Q: A phenylalanine sits near a proline-rich loop on a DNA-binding HxlR family transcriptional regulator from Pseudomonadaceae. That site is the target for a helical minibinder.

Target: MTAPAIILPAGCPAEAALDVIAGKWKGMLIFHLLGCTRRFNQLQRMCPGINQRMLTKQLRELEDAGLVLRTVHPVVPPHVDYQLSELGLALQPVMSSLQQWGKLYLSSGGRHGRCSEGQLHSLKETEQP

Starting binder: PRYRRVLRRLRRDTREAYREARRRGEDLLEALGRYFRRNERRLRRDLEEALEEALEELEDEESERAVEEIRDYINVLDILVADYEEAEAQ

Backbone model:
């Protein structure tokens, strides 16, 4: 007996949304930017384990996707900050729903290799853009 | 400390790039990017060495602020040099 094949709809909007926020870094970056504009160094500190090259790559991809706006300030010393675009801010209810479901999953006995007690606290700070 | 001299020189060079850009009616970030691109190897070496020194002396607010400023310079250098190279490829 053969298990039935699961046929996923091709090109559906839900698939596009998941691709945009997939991976460890993009969701974390969006989460931290929901709160306010952040300097590059702040984002690096808020995403433990990310190096500068990877952070630059992730932010460029979010910028290319139209979710993040970059501002380079021509002051002395110069610096860079990032904020969510209007489209990026529209992810707020999605991120909130993911957090709520994740809390339910973990309290039901689910496991996440990276998340236990500490990771749940960082998700609670996304209420104000 | 050496990181203080590196940062003082970078601030001075940054101000000069901006001053030249204003005089020529040029965009400030384009001018800074050109300066970074022309001096990239030297600037990366100076910034990396300054960062190492400042991290070893991370005992007061001055060295902590220096670390932040050095990292800001590295990250702006990365961004503007990449933007400059992209424009050249056009």
């Amino acid at each position: 007996m053969t298990a039935p094949a699961i046929i996923l709809p091709a090109g559906c909007p839900a698939e596009a949304a998941l691709d945009v926020i997939a991976g460890k870094w993009k969701g974390m970056l969006i989460f931290h930017l929901l709160g306010c504009t952040r300097r590059f160094n702040q984002l690096q500190r808020m995403c433990p384990g990310i190096n500068q090259r990877m952070l630059t790559k992730q932010l460029r991809e979010l910028e290319d996707a139209g979710l993040v706006l970059r501002t380079v300030h021509p002051v002395v010393p110069p610096h860079v900050d990032y904020q969510l675009s209007e489209l990026g801010l529209a992810l707020q209810p999605v991120m909130s729903s993911l957090q709520q479901w994740g809390k339910l999953y973990l309290s039901s006995g689910g496991r996440h290799g990276r998340c236990s007690e500490g990771q749940l606290h960082s998700l609670k700070e996304t209420e104000q853009p | 400390p050496r990181y203080r001299r590196v940062l003082r020189r970078l601030r001075r060079d940054t101000r000069e790039a901006y001053r030249e850009a204003r005089r020529r009616g040029e965009d400030l970030l384009e001018a800074l990017g050109r300066y970074f691109r022309r001096n990239e190897r030297r600037l990366r070496r100076d910034l990396e060495e300054a960062l190492e020194e400042a991290l070893e002396e991370l005992e007061d607010e001055e060295s902590e602020r220096a670390v932040e400023e050095i990292r800001d310079y590295i990250n702006v250098l990365d961004i503007l040099v990449a933007d400059y190279e992209e424009a050249e490829a056009q």

How do they meet?

A: The binder's first two helices cradle the target loop from Pro74 to Pro78, while its third runs past target Phe40, Asn41 and Arg70. Every structure and every verdict on binding here comes from computation, with nothing measured. Mutations are always in the binder, and each candidate is compared with the baseline, the best design so far.

Q: What about arginine 15 to tyrosine, aspartate 83 to tyrosine and glutamate 86 to tyrosine?

A: Arg15 rests on target Val76, Asp83 pairs with target Arg60 and Arg70, and Glu86 grazes Arg60. The set is expected to hurt. Tyr15 only brushes Val76 and the other tyrosines find no partner, so the lost salt bridges may matter.

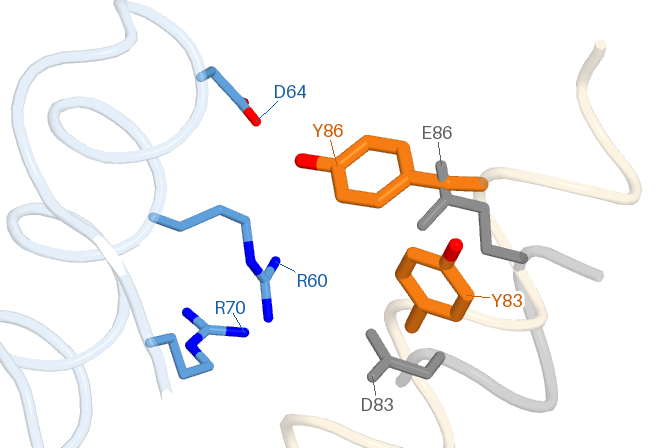
Aspartate 83 and glutamate 86 to tyrosine near target Arg60 and Arg70, with old side chains gray, new ones orange and target residues blue. In every panel, a dashed line is a polar contact in that particular model; some don't hold up in repeat predictions, and the text doesn't count them.

Q: Arginine 15 to serine, leucine 32 to alanine and glutamate 86 to aspartate?

A: Leu32 lies against target Pro78, so two loop contacts are involved. The predicted effect is strongly negative. Ser15 hardly reaches target Val76, while Ala32 and Asp86 lose contact. Shorter side chains probably leave the loop poorly covered.

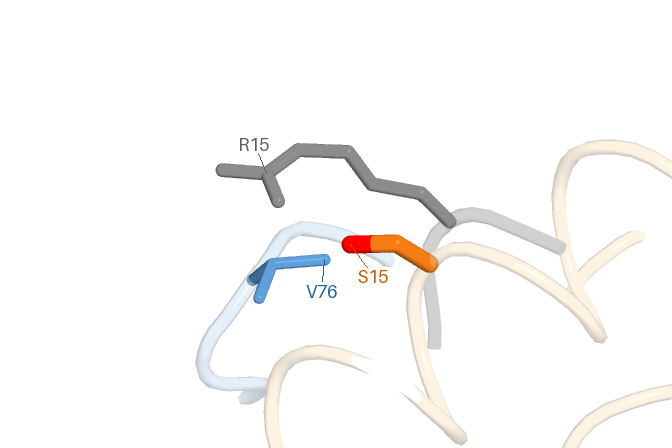
Arginine 15 to serine beside target Val76.

Q: Isoleucine 74 to leucine, asparagine 75 to aspartate and valine 76 to alanine?

A: Ile74 skims target Gln52, Asn75 meets Phe40, and binder Val76 nestles against Val72, Pro78 and His79. The calculation disfavors this. Asp75 adds a hydrogen bond to target Tyr82, but Ala76 keeps only Pro78, and two hydrogen bonds to Asn41 disappear, possibly outweighing the gain.

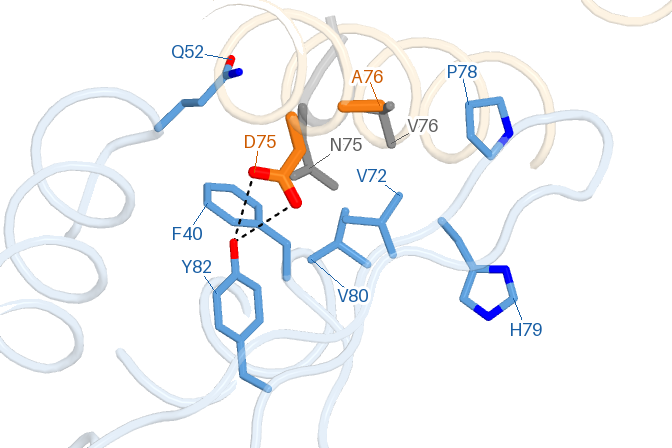
Asparagine 75 to aspartate and valine 76 to alanine near target Phe40, Pro78 and Tyr82.

Q: Arginine 15 to asparagine, tyrosine 73 to glutamine and isoleucine 74 to phenylalanine?

A: Tyr73 covers target Pro77 and Pro78. The combination is predicted to be harmful. Gln73 trades that cover for a hydrogen bond to Pro78's backbone, while Asn15 still meets target Val76 and Phe74 stays peripheral. No single cause stands out.

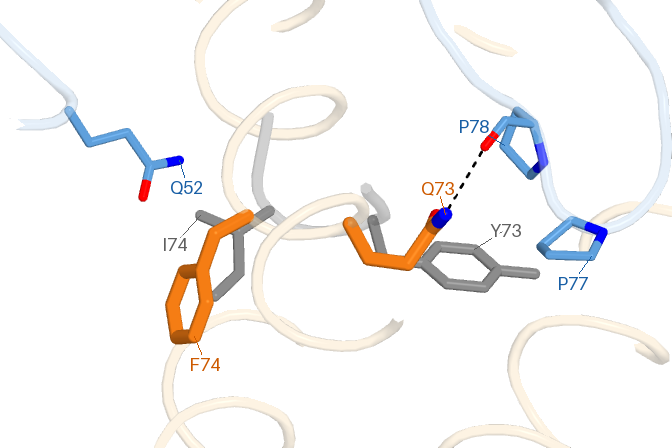
Tyrosine 73 to glutamine and isoleucine 74 to phenylalanine near target Gln52, Pro77 and Pro78.

Q: Leucine 29 to isoleucine, isoleucine 74 to valine and aspartate 83 to glutamate?

A: Leu29 sits against target Val72 and Pro74. These are predicted to be harmless, without improving on the baseline. Ile29 keeps both contacts, Val74 remains marginal, and Glu83 pairs with target Arg70 alone, suggesting that the Arg60 bridge is dispensable.

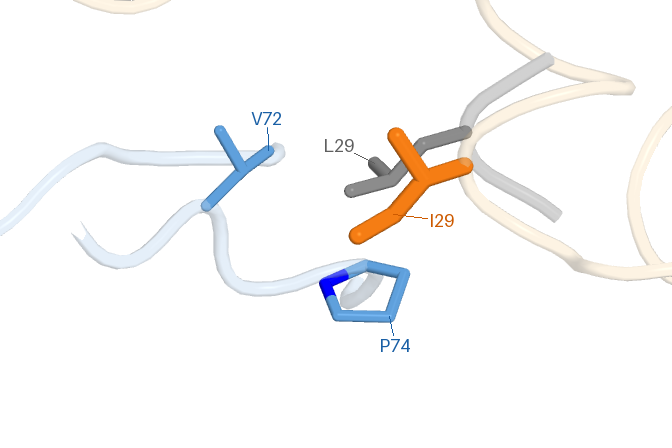
Leucine 29 to isoleucine beside target Val72 and Pro74.

Q: Leucine 28 to serine, glutamate 68 to lysine and aspartate 72 to phenylalanine?

A: Leu28 touches target Pro74, Glu68 and Asp72 pair with target Arg45 and Arg39 respectively, and both hydrogen-bond to Asn41. This is expected to hurt badly. No reliable binding arrangement emerges. Replacing two acids and putting a positive charge near arginines could explain it.

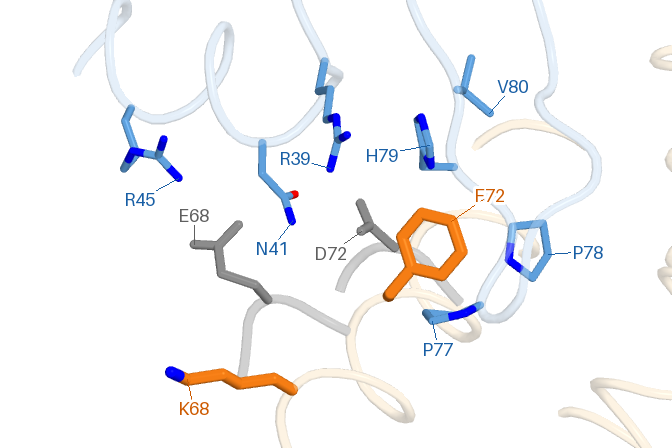
Aspartate 72 to phenylalanine and glutamate 68 to lysine near target Arg39, Asn41 and Arg45.

Q: Glutamate 68 to glutamine, arginine 71 to tyrosine and valine 76 to leucine?

A: Arg71 only grazes target Asn41 and Gln52. The candidate is strongly disfavored by the calculation. Tyr71 leans on Gln52 and Leu76 reaches target Val80, but Gln68 loses its polar links and binder Asp72 parts from Arg39. The added bulk may displace the helix.

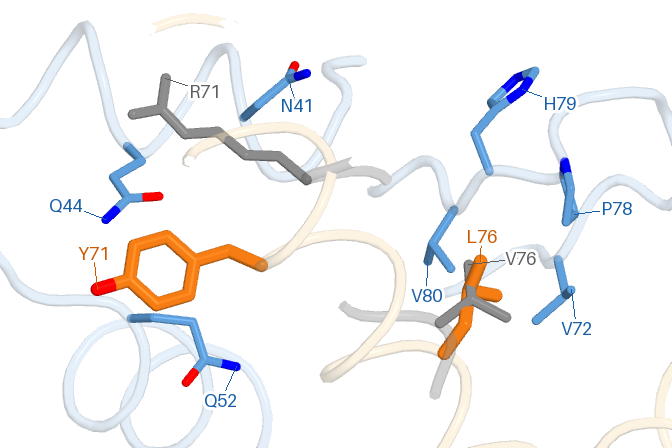
Valine 76 to leucine and arginine 71 to tyrosine near target Gln52, Pro78 and Val80.

Q: Glutamate 68 to glutamine again, with valine 76 to alanine and glutamate 86 to glutamine?

A: Glu68 holds target Asn41 and Arg45, binder Val76 sits by Pro78, and Glu86 is peripheral. The predicted effect is negative. Gln68 makes only glancing contact, Ala76 retains just Pro78, and Gln86 has no partner. Nothing appears to offset the losses.

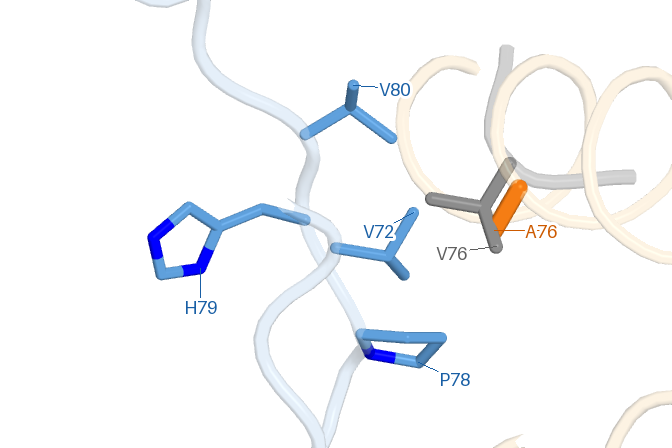
Valine 76 to alanine near target Val72, Pro78 and His79.

Q: Glutamate 68 to glycine, glutamate 69 to aspartate and tyrosine 73 to serine?

A: Glu69, like Tyr73, rests on target Pro77. The trio is expected to help and becomes the baseline. Gly68 and Ser73 make little contact, but Asp69 forms a salt bridge with target Arg39. Binder Arg71 now reaches Gln44, and Asp72 bonds to Asn41's backbone. Smaller residues may let the helix settle better, though no single mutation can be credited.

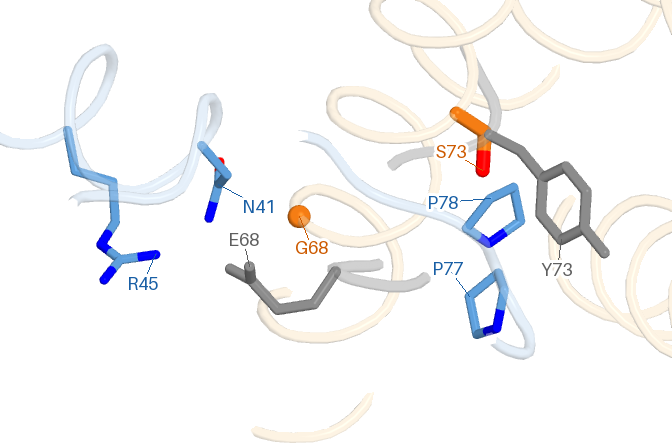
Glutamate 68 to glycine and tyrosine 73 to serine near target Asn41, Arg45, Pro77 and Pro78.

Q: Threonine 14 to aspartate, leucine 29 to methionine and glutamate 86 to tryptophan?

A: Thr14 brushes target Val76 and Pro78, and Leu29 still meets Val72 and Pro74. The calculation disfavors them. Met29 preserves those contacts, Trp86 finds none, and Asp14 presses on Val76, perhaps an awkward neighbor for a charge.

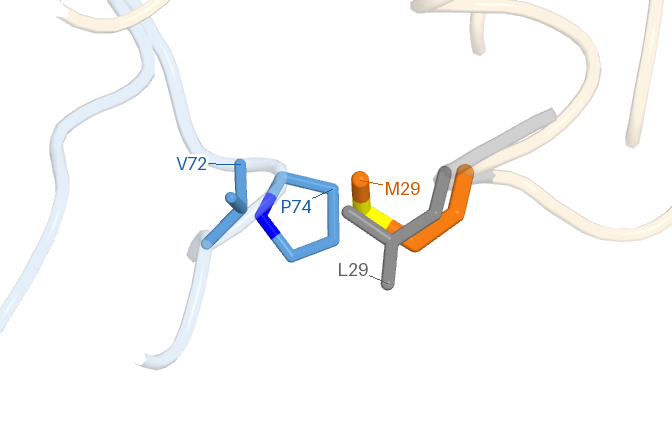
Leucine 29 to methionine beside target Val72 and Pro74.

Q: Tyrosine 18 to histidine, arginine 71 to glutamine and asparagine 75 to tryptophan?

A: Tyr18 lines the target loop, bonding to Val75's backbone. Arg71 now hydrogen-bonds to target Asn41, Gln44 and Gln52, and Asn75 to Tyr82. This is predicted to be very harmful. His18 bonds to Pro74's backbone instead, Gln71 keeps only Gln44, and Trp75 spreads toward Thr56 while still bonding to Tyr82. Tryptophan may simply be too large here.

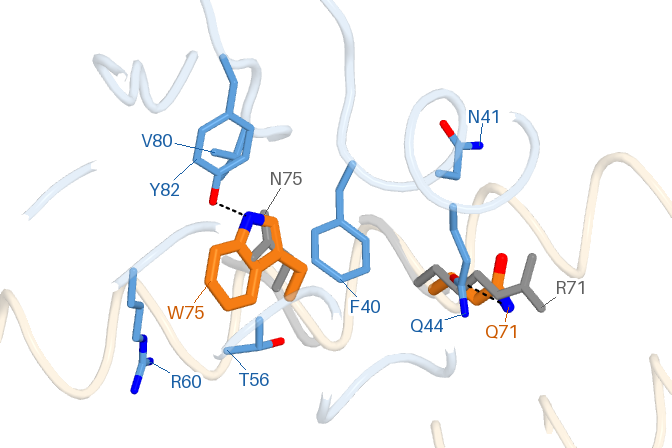
Asparagine 75 to tryptophan and arginine 71 to glutamine near target Phe40, Gln44 and Tyr82.

Q: Arginine 71 to serine, aspartate 78 to glutamate and alanine 82 to serine?

A: Asp78 and Ala82 only skim target Thr56 and Arg60. The predicted effect is neutral, so the baseline stands. Glu78 and Ser82 contribute little, while Ser71 touches target Phe40 and bonds to Gln44. Binder Asp72 gains contacts with Arg39 and Asn41, perhaps compensating for the arginine.

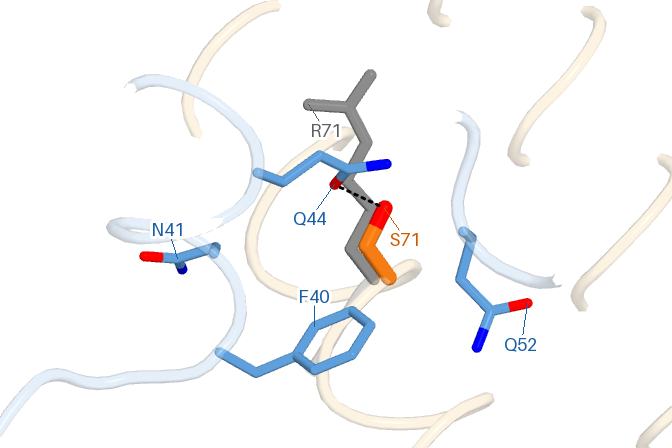
Arginine 71 to serine near target Phe40, Asn41 and Gln44.

Q: Isoleucine 74 to lysine, valine 76 to leucine and isoleucine 79 to tyrosine?

A: Ile74 rests on target Gln52, binder Val76 on Pro78 and His79, and Ile79 on Arg70 and Val80. They are expected to hurt. Lys74 keeps Gln52, Leu76 reaches Val72 and Val80, and Tyr79 swaps Val80 for Val72. Neighboring contacts fall away, which suggests crowding.

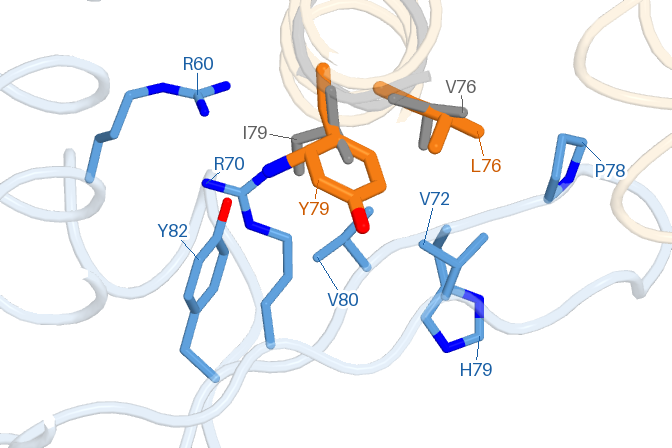
Valine 76 to leucine and isoleucine 79 to tyrosine near target Arg70, Val72 and Val80.

Q: Leucine 32 to phenylalanine, glycine 68 to glutamine and asparagine 75 to leucine?

A: Leu32 meets target Pro78, Gly68 grazes Asn41, and Asn75 lies by Phe40 and Tyr82. The predicted effect is sharply negative. Gln68 bonds to Asn41 and Arg45, but Leu75 cannot hydrogen-bond to Tyr82. Phe32 spreads onto target Pro74 and Val75, apparently displacing binder Tyr18.

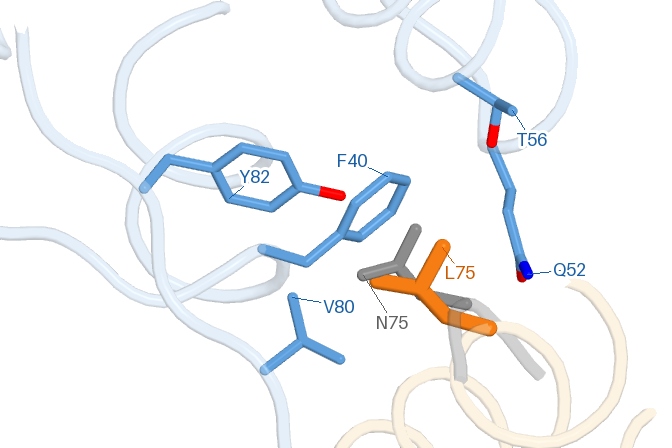
Asparagine 75 to leucine near target Phe40, Val80 and Tyr82.

Q: Tyrosine 18 to arginine, leucine 51 to methionine and valine 76 to alanine?

A: Tyr18 spans target Pro74 to Val76, Leu51 has no lasting contact, and binder Val76 meets Pro78 and His79. The calculation favors this candidate, making it the baseline. Arg18 hydrogen-bonds to Pro74's backbone, Met51 grazes Gln52, and Ala76 keeps Pro78. Binder Leu10 and Thr14 close onto the loop, which may explain the gain. Ala76 also appears in two disfavored candidates, so context seems to matter.

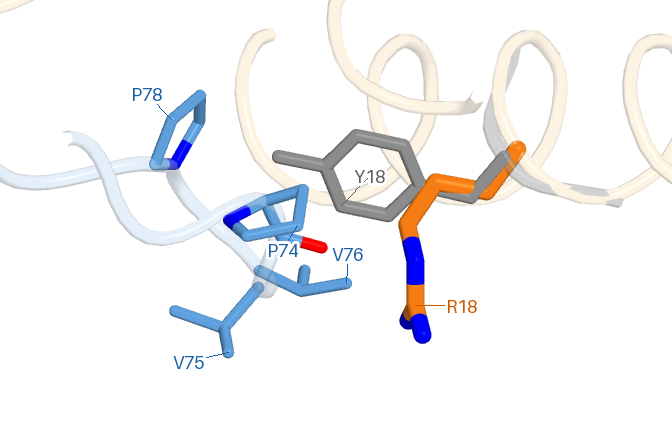
Tyrosine 18 to arginine beside target Pro74, Val75 and Val76.

Q: Serine 73 to glutamate, isoleucine 79 to methionine and aspartate 83 to isoleucine?

A: Ser73 skims target Pro77, Ile79 lies on Arg70 and Val80, and Asp83 pairs with Arg70. These are expected to hurt greatly. The model cannot place the binder with confidence; removing Arg70's acidic partner is one plausible cause.

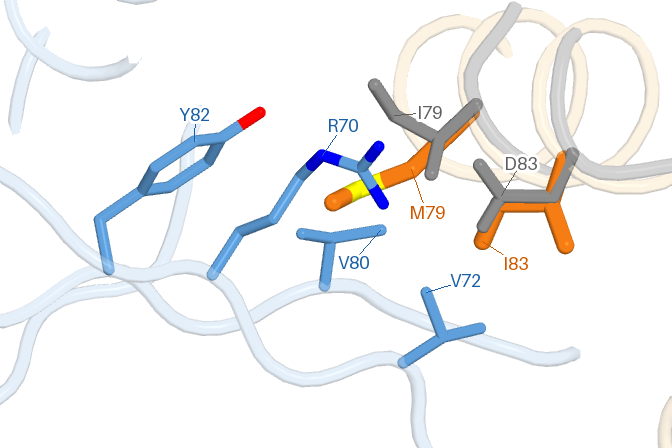
Isoleucine 79 to methionine and aspartate 83 to isoleucine, laid onto the baseline's pose near target Arg70 and Val80.

Q: Leucine 29 to phenylalanine, isoleucine 79 to tryptophan and aspartate 83 to glutamate?

A: The old residues cover target Val72, Pro74, Val80 and Arg70. The calculation heavily disfavors the change. Glu83 keeps its salt bridge and Trp79 adds target Arg60 and Tyr82, but Phe29 loses Val72 and the first helix's loop contacts rearrange. The large rings probably disturb the fit.

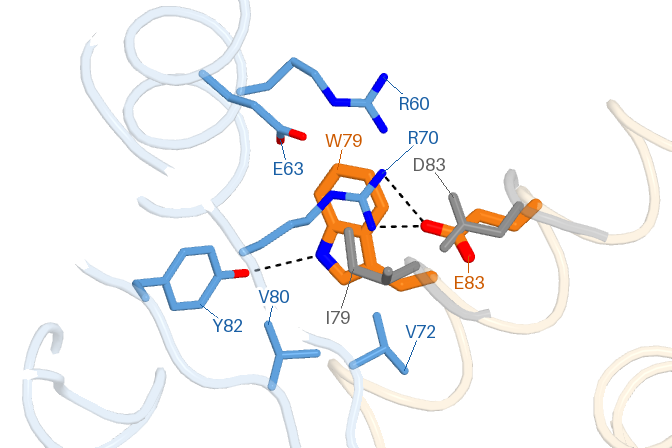
Isoleucine 79 to tryptophan and aspartate 83 to glutamate near target Arg60, Arg70 and Tyr82.

Q: Arginine 71 to glutamine, isoleucine 74 to leucine and aspartate 78 to glutamate?

A: Arg71 engages target Asn41, Gln44 and Gln52, Ile74 meets Gln52, and Asp78 brushes Thr56. The predicted effect is severely negative. Gln71 contacts Phe40 and Gln52, Leu74 loses touch, and Glu78 pairs with Arg60 and Arg70. The binder seems to shift, costing its Arg11, Thr14 and Arg18 contacts with the loop.

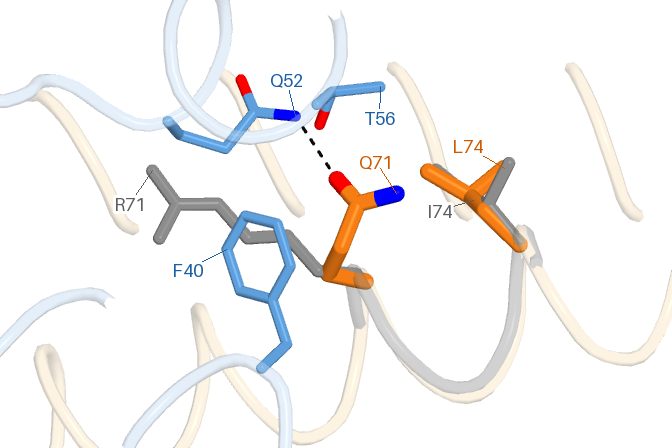
Arginine 71 to glutamine and isoleucine 74 to leucine near target Phe40 and Gln52, with the old binder laid onto the new pose.

Q: Arginine 15 to lysine, leucine 29 to alanine and leucine 80 to isoleucine?

A: Arg15 rests on target Val76, Leu29 on Val72 and Pro74, and Leu80 on Val72 and Pro78. This is predicted to be highly harmful. Lys15 and Ala29 lose contact, and Ile80 exchanges Pro78 for Pro74, likely loosening the cradle around the loop.

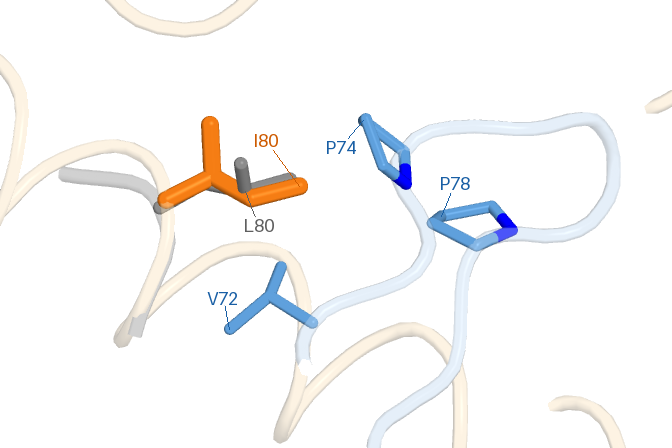
Leucine 80 to isoleucine near target Val72, Pro74 and Pro78.

Q: Which design comes out best?

A: The one carrying Arg18, Met51, Gly68, Asp69, Ser73 and Ala76. It is favored over the start, and its interface is confidently predicted.

Final binder: PRYRRVLRRLRRDTREARREARRRGEDLLEALGRYFRRNERRLRRDLEEAMEEALEELEDEESERAVGDIRDSINALDILVADYEEAEAQ

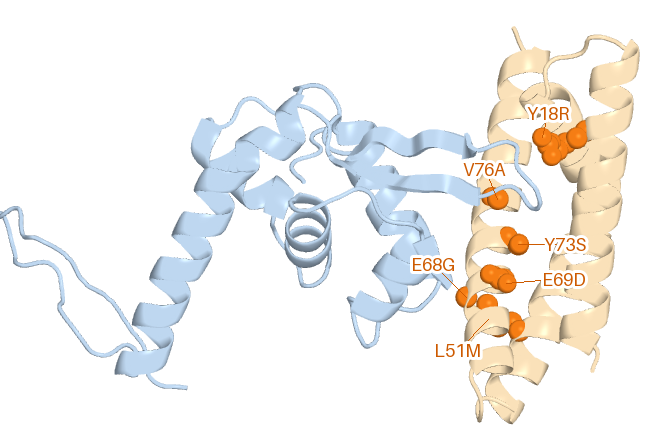
The final complex, with the target pale blue, the binder pale orange and side chains that differ from the start as orange spheres.

Q: What does this target want from a binder?

A: The predictions favor snug cover for target Val72 and the proline-rich loop: aliphatic side chains at binder positions 10, 28, 29, 32 and 80, supported by Phe36, Thr14 and arginines 11, 15 and 18. Along the third helix, they favor acids at 72 and 83 facing target Arg39 and Arg70, asparagine at 75 bonding to Tyr82, isoleucine at 79 against Val80, and small residues at 68, 73 and 76. Arg71 reaches target Asn41 and Gln44, though serine can be tolerated.

They disfavor candidates that remove those acids, cut 29 or 32 down to alanine, or put large rings at 75 or 79, even when the rings add contacts. Since the mutations come in groups, each preference remains an inference.